Student: The target is a MarR family DNA-binding transcriptional regulator from Actinomycetes: MSHPRHELDQVVHSPVRFSIMAALSPLDRAEFRMLRDTVEVSDSALSQHLTTLEQADYIIVTKAQKGRRTTTWVSLTPTGREAFRHHLQTLNRIAQQPAAGDAE
The starting binder is an antibody Fv: VH: QVQLVQSGAEVKKPGASVKVSCKGSGYIFLFSGIHWVRQAPGQRLEWIGEIIAIVNLKKYNQKFKGRVTLTVDISASTAYMELSSLRSEDTAVYYCARRDFYDPYYTNIWGQGTLVTVSS VL: DVVMTQSPLSLPVTPGEPASISCRSSQSLLGSDGKNWLNWYLQKPGQSPQLLIYGASNRASGVPDRFSGSGSGTDFTLKISRVEAEDVGVYYCMQQLQLPRTFGQGTKVEIK
How does it sit?

Tutor: Every structure and binding effect here is computed, not measured. HC and LC mark the binder's heavy and light chains, each numbered sequentially; unprefixed residues are the target's. CDR-H2 lies against helical residues F18, S19, A22 and T38, while CDR-H1 and CDR-H3 cover the helix around L88. The light chain meets the loop from P26 to D28.

Student: HC V55, in CDR-H2, rests on S19 and A22. Is predicted binding lower or higher after HC V55K?

Tutor: Much lower. No reliable pose emerges, so the new contacts are unknown. A long, charged lysine probably fits poorly where compact valine meets the helix.

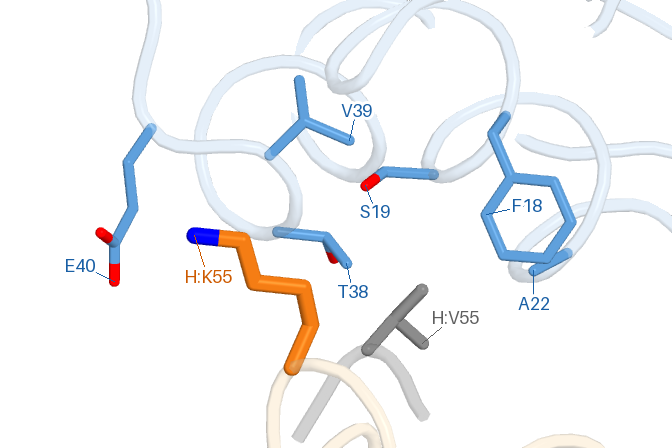
HC V55K near target F18, S19, A22 and T38, with the old side chain gray, the new one orange and target residues blue. These views use one predicted model apiece and draw its polar contacts as dashes; the text goes by what most predictions agree on, which may be fewer bonds.

Student: HC F101, in CDR-H3, touches F84 and L88. Does HC F101L improve predicted binding over the running best?

Tutor: Yes, and the swap is kept. Leucine holds L88 but leaves F84. CDR-H2 contacts shift too: HC I52 trades P26 for A22, HC L57 takes over S19 from HC V55, and HC K59 hydrogen-bonds to the A23 backbone. The smaller side chain may let the heavy chain settle better.

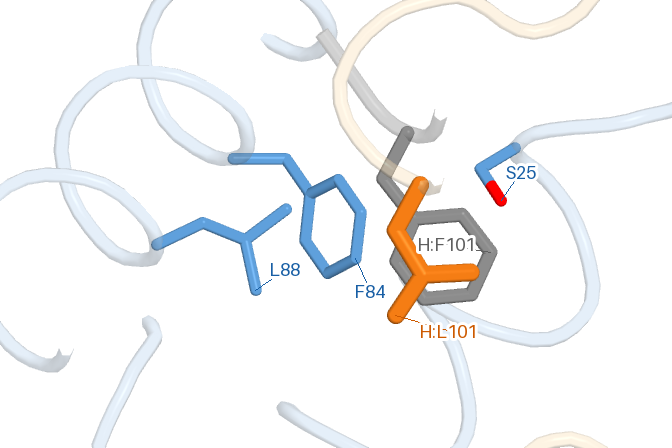
HC F101L with target S25, F84 and L88.

Student: LC L97, in CDR-L3, leans on D28. Does LC L97V weaken or strengthen the modelled grip?

Tutor: It strengthens it, so this carries forward too. Valine contacts D28 and R29, with backbone-to-backbone hydrogen bonds to both, and HC L57 reaches V39. A shorter, beta-branched side chain may help the backbones pair.

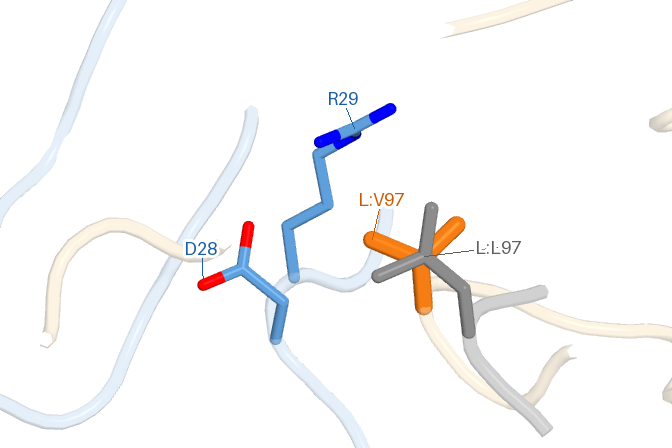
LC L97V with target D28 and R29.

Student: HC Y106, in CDR-H3, has no stable target contact. Should I expect HC Y106F to leave binding intact or change it?

Tutor: Expect it intact, so the running best stands. Phenylalanine makes no lasting contact either, suggesting the hydroxyl matters little. Elsewhere, LC Q27 loses a hydrogen bond to R29.

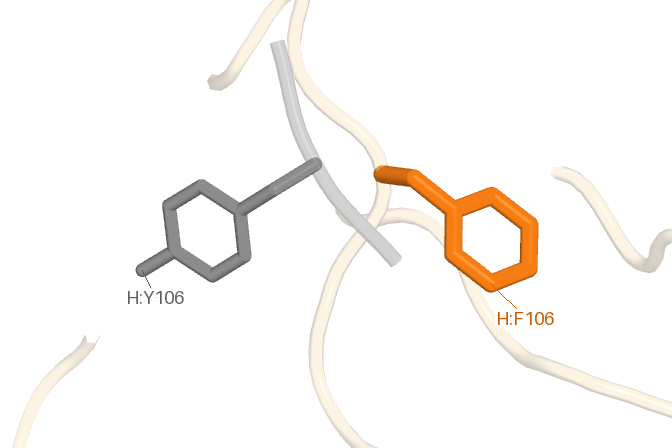
HC Y106F, with no target residue close enough to draw.

Student: HC I54, in CDR-H2, sits against F18. Is predicted binding gained or reduced with HC I54T?

Tutor: Reduced. Threonine still touches F18, but being smaller and more polar, it probably covers the aromatic ring less well.

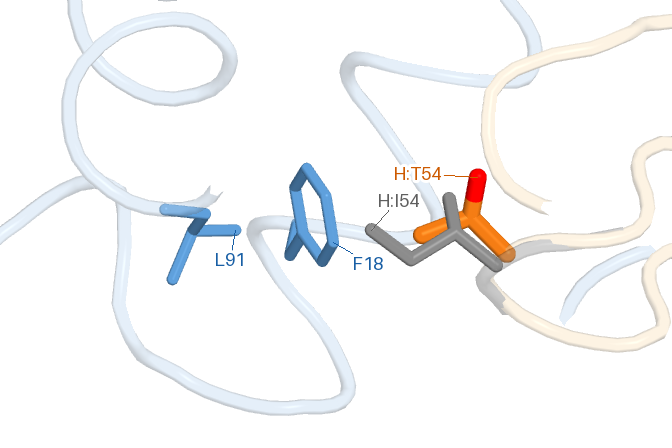
HC I54T with target F18 and L91.

Student: LC Q96, in CDR-L3, hydrogen-bonds to the P26 backbone. Is computed binding lower or higher after LC Q96E?

Tutor: Lower. Glutamate only grazes P26, L27 and D28. It cannot donate glutamine's hydrogen bond, and D28 may repel it. HC P104 gains S25, but HC L57 loses V39 and HC L101 loses L88.

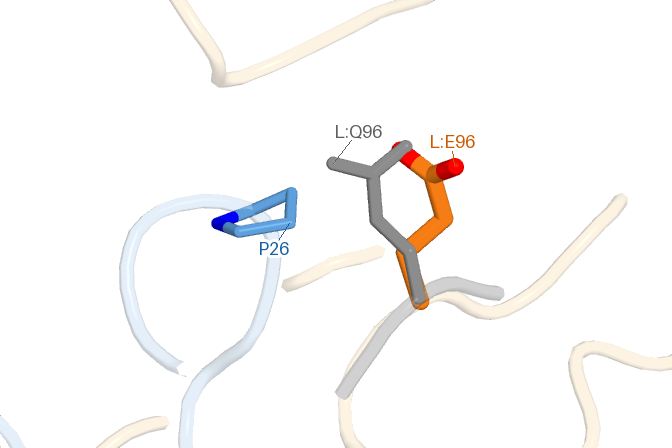
LC Q96E with target P26.

Student: LC Q27, in CDR-L1, hydrogen-bonds to R29. Is the LC Q27H variant predicted to bind better than the running best?

Tutor: No, it is on a par, and glutamine stays. Histidine merely brushes R29, so that hydrogen bond appears dispensable.

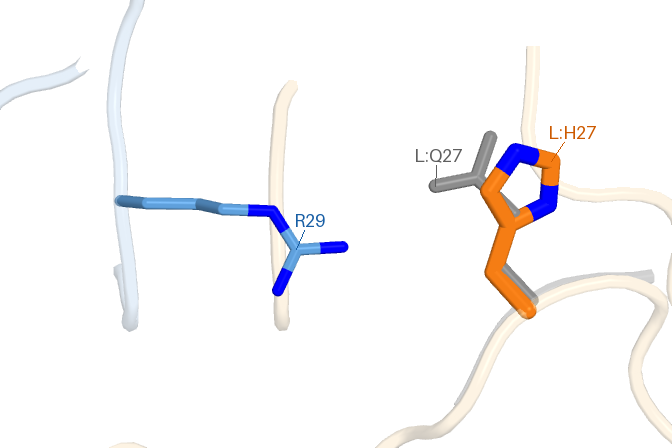
LC Q27H with target R29.

Student: HC L57, in CDR-H2, nestles against A23, T38 and V39. Does HC L57N weaken or strengthen the predicted grip?

Tutor: It weakens it. Asparagine keeps T38 and hydrogen-bonds to the S19 backbone, but gives up A23 and V39. Although HC V55 gains S19 and HC K59 gains M34, the lost hydrophobic packing probably matters more.

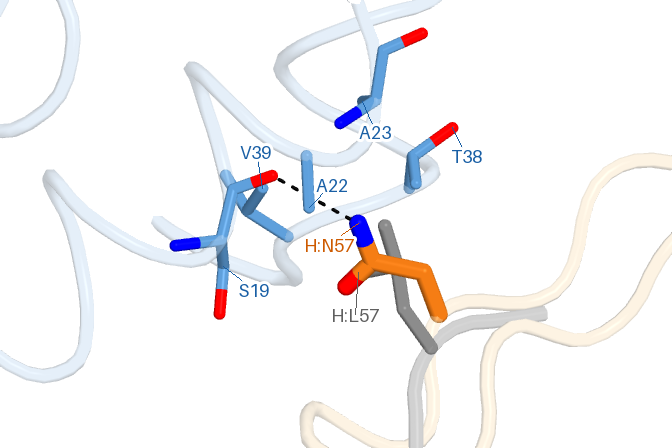
HC L57N with target S19, A23, T38 and V39.

Student: LC L99, in CDR-L3, contacts L27 and M34. Should I expect LC L99F to leave binding intact or change it?

Tutor: Expect a change for the worse. Phenylalanine touches the same residues, so the contacts don't explain it. The rigid ring may fit less comfortably.

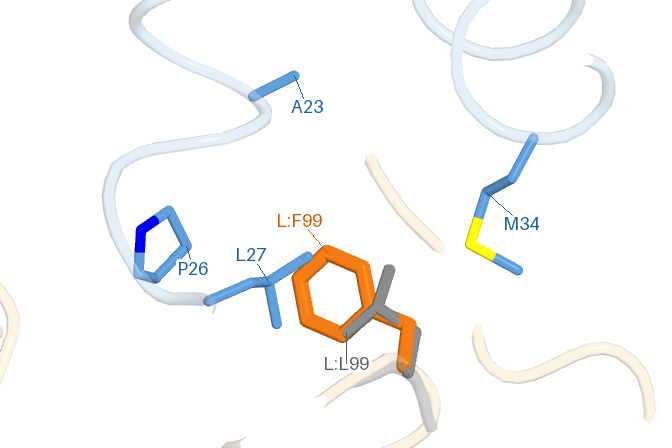
LC L99F with target A23, P26, L27 and M34.

Student: LC R101, in CDR-L3, only skims P26 in the running best. Is modelled binding gained or reduced with LC R101L?

Tutor: Gained, making this the running best. Leucine hardly reaches L27, while HC P104 gains S25 and LC S32 loses a hydrogen bond to D28. Direct contact explains little; removing a bulky, charged group beside nonpolar P26 and L27 may be what helps.

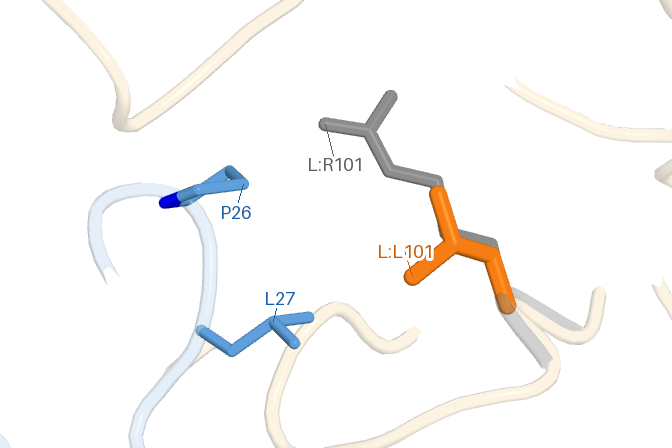
LC R101L with target P26 and L27.

Student: HC Y102, in CDR-H3, lies on L88 and Q89 and hydrogen-bonds to the L88 backbone. Is predicted binding lower or higher after HC Y102F?

Tutor: Essentially the same, so tyrosine stays. Phenylalanine loses that bond, keeps the packing, and adds R85, which its backbone also hydrogen-bonds to. These changes may cancel.

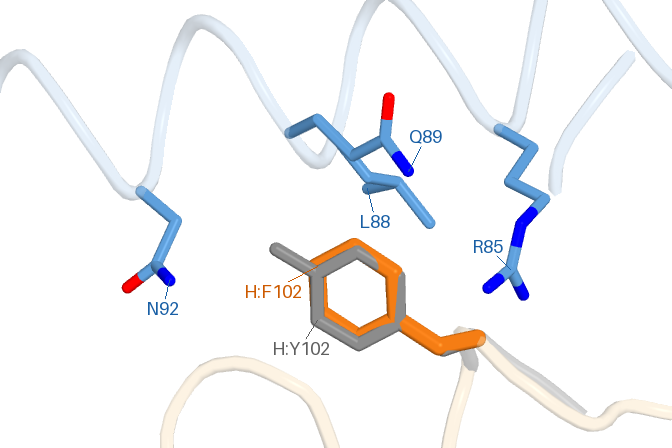
HC Y102F with target R85, L88, Q89 and N92.

Student: HC N108, in CDR-H3, makes no persistent target contact. Does HC N108G improve computed binding over the running best?

Tutor: No, it is level and isn't kept. Glycine also stays clear of the target. HC Y106 picks up P26 while HC P104 loses S25, plausibly an even trade.

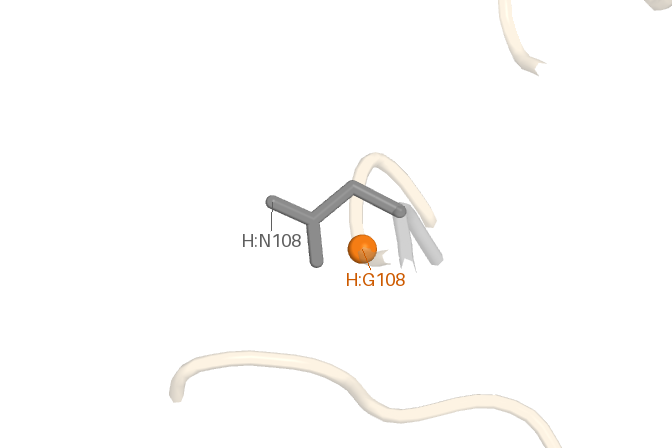
HC N108G, with no target residue near enough to show.

Student: HC Y105, also in CDR-H3, just brushes R81. Does HC Y105R weaken or strengthen the modelled grip?

Tutor: Neither, so tyrosine remains. Arginine finds no steady partner, though LC S32 regains its hydrogen bond to D28. The position seems peripheral.

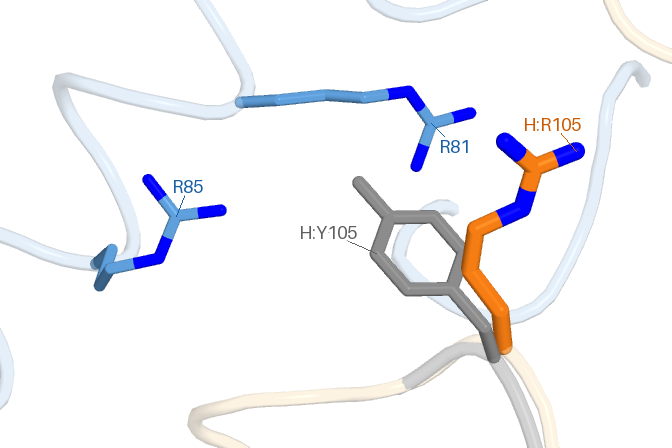
HC Y105R with target R81 and R85.

Student: LC W37, in CDR-L1, spans P26, L27, D28 and R81. Should I expect LC W37Y to preserve binding or change it?

Tutor: Expect it preserved, with the running best unchanged. Tyrosine loses P26, keeps L27 and D28, and hydrogen-bonds to R81, while LC S32 recovers its bond to D28. Polar contacts may compensate for the smaller ring.

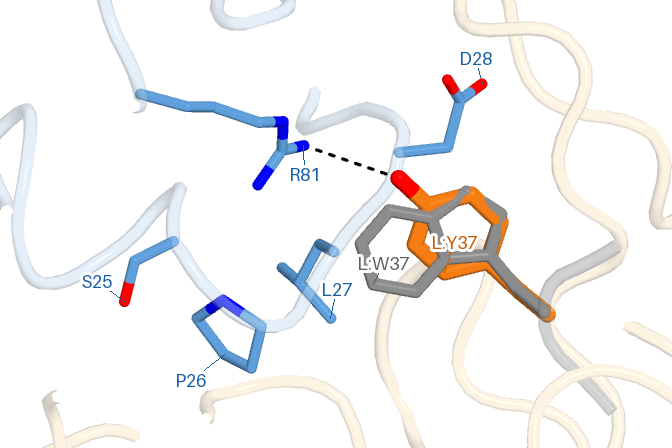
LC W37Y with target P26, L27, D28 and R81.

Student: LC V97 touches D28 and R29 and pairs with their backbone. Is predicted binding gained or reduced with LC V97H?

Tutor: Neither, so valine stays. Histidine keeps those contacts and adds hydrogen bonds to both residues. LC Q96 gains a backbone bond to D28, LC S32 loses its own, and HC P104 leaves S25. Since the larger histidine serves equally well, backbone pairing probably matters more than small size.

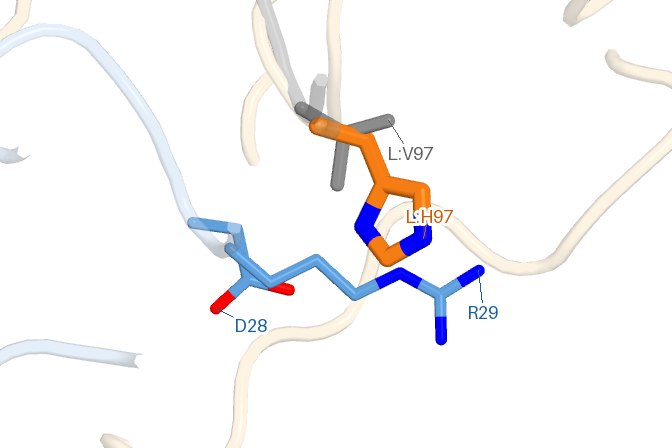
LC V97H with target D28 and R29.

Student: Back to HC I54, against F18. Is computed binding lower or higher after HC I54L?

Tutor: About the same, and isoleucine is retained. Leucine also covers F18, and HC L57 adds A22. Taken with threonine's result, this suggests that nonpolar bulk counts more than exact shape.

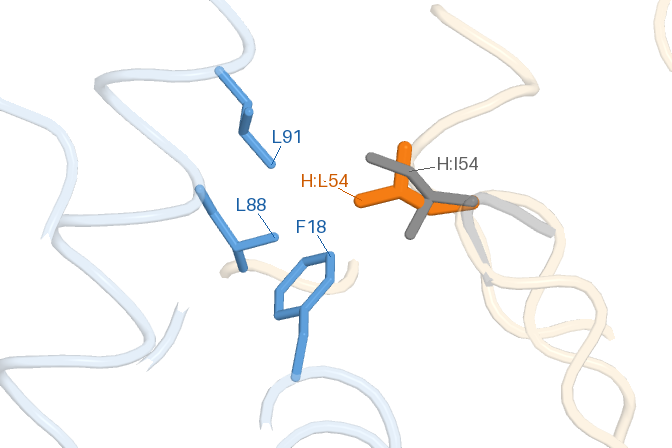
HC I54L with target F18, L88 and L91.

Student: HC I52, in CDR-H2, touches A22. Does HC I52V improve predicted binding over the running best?

Tutor: No, it is comparable and isn't adopted. Valine has no stable target contact, but HC L57 picks up A22, perhaps making up the loss.

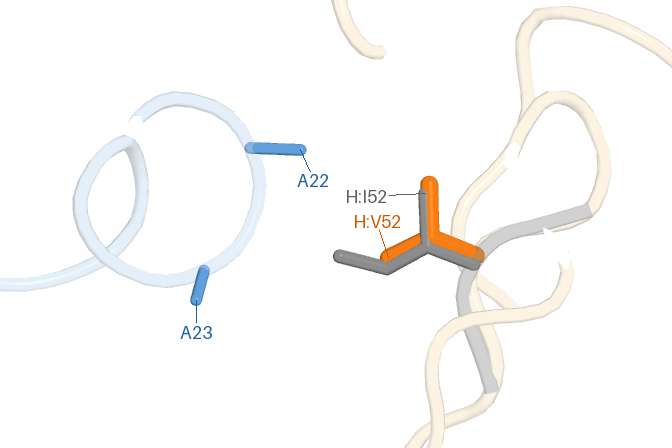
HC I52V with target A22 and A23.

Student: Which design is best overall?

Tutor: The one combining HC F101L with LC L97V/R101L. It is predicted to bind far better than the start, with a confidently modelled interface. Its sequence is: VH: QVQLVQSGAEVKKPGASVKVSCKGSGYIFLFSGIHWVRQAPGQRLEWIGEIIAIVNLKKYNQKFKGRVTLTVDISASTAYMELSSLRSEDTAVYYCARRDLYDPYYTNIWGQGTLVTVSS VL: DVVMTQSPLSLPVTPGEPASISCRSSQSLLGSDGKNWLNWYLQKPGQSPQLLIYGASNRASGVPDRFSGSGSGTDFTLKISRVEAEDVGVYYCMQQVQLPLTFGQGTKVEIK

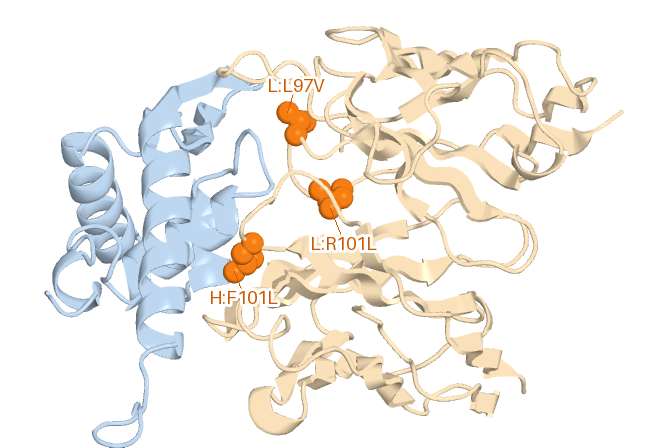
The whole final complex, with the target pale blue, the binder pale orange and side chains that differ from the start as orange spheres.

Student: What does this target want from a binder?

Tutor: On its helices, the predictions favor aliphatic side chains: isoleucine or leucine at HC 54 against F18, valine beside it at HC 55, leucine at HC 57 against A23, T38 and V39, and leucine at HC 101 on L88. HC F31, never varied, also covers L88, as does tyrosine or phenylalanine at HC 102.

Along the loop from P26 to R29, they favor glutamine's hydrogen-bond donor at LC 96, backbone pairing through valine or histidine at LC 97, leucine at LC 99 and LC 101, and tryptophan or tyrosine at LC 37.

They disfavor lysine at HC 55 most strongly, followed by small polar residues at HC 54 or HC 57, glutamate at LC 96, arginine at LC 101, and phenylalanine at HC 101 or LC 99.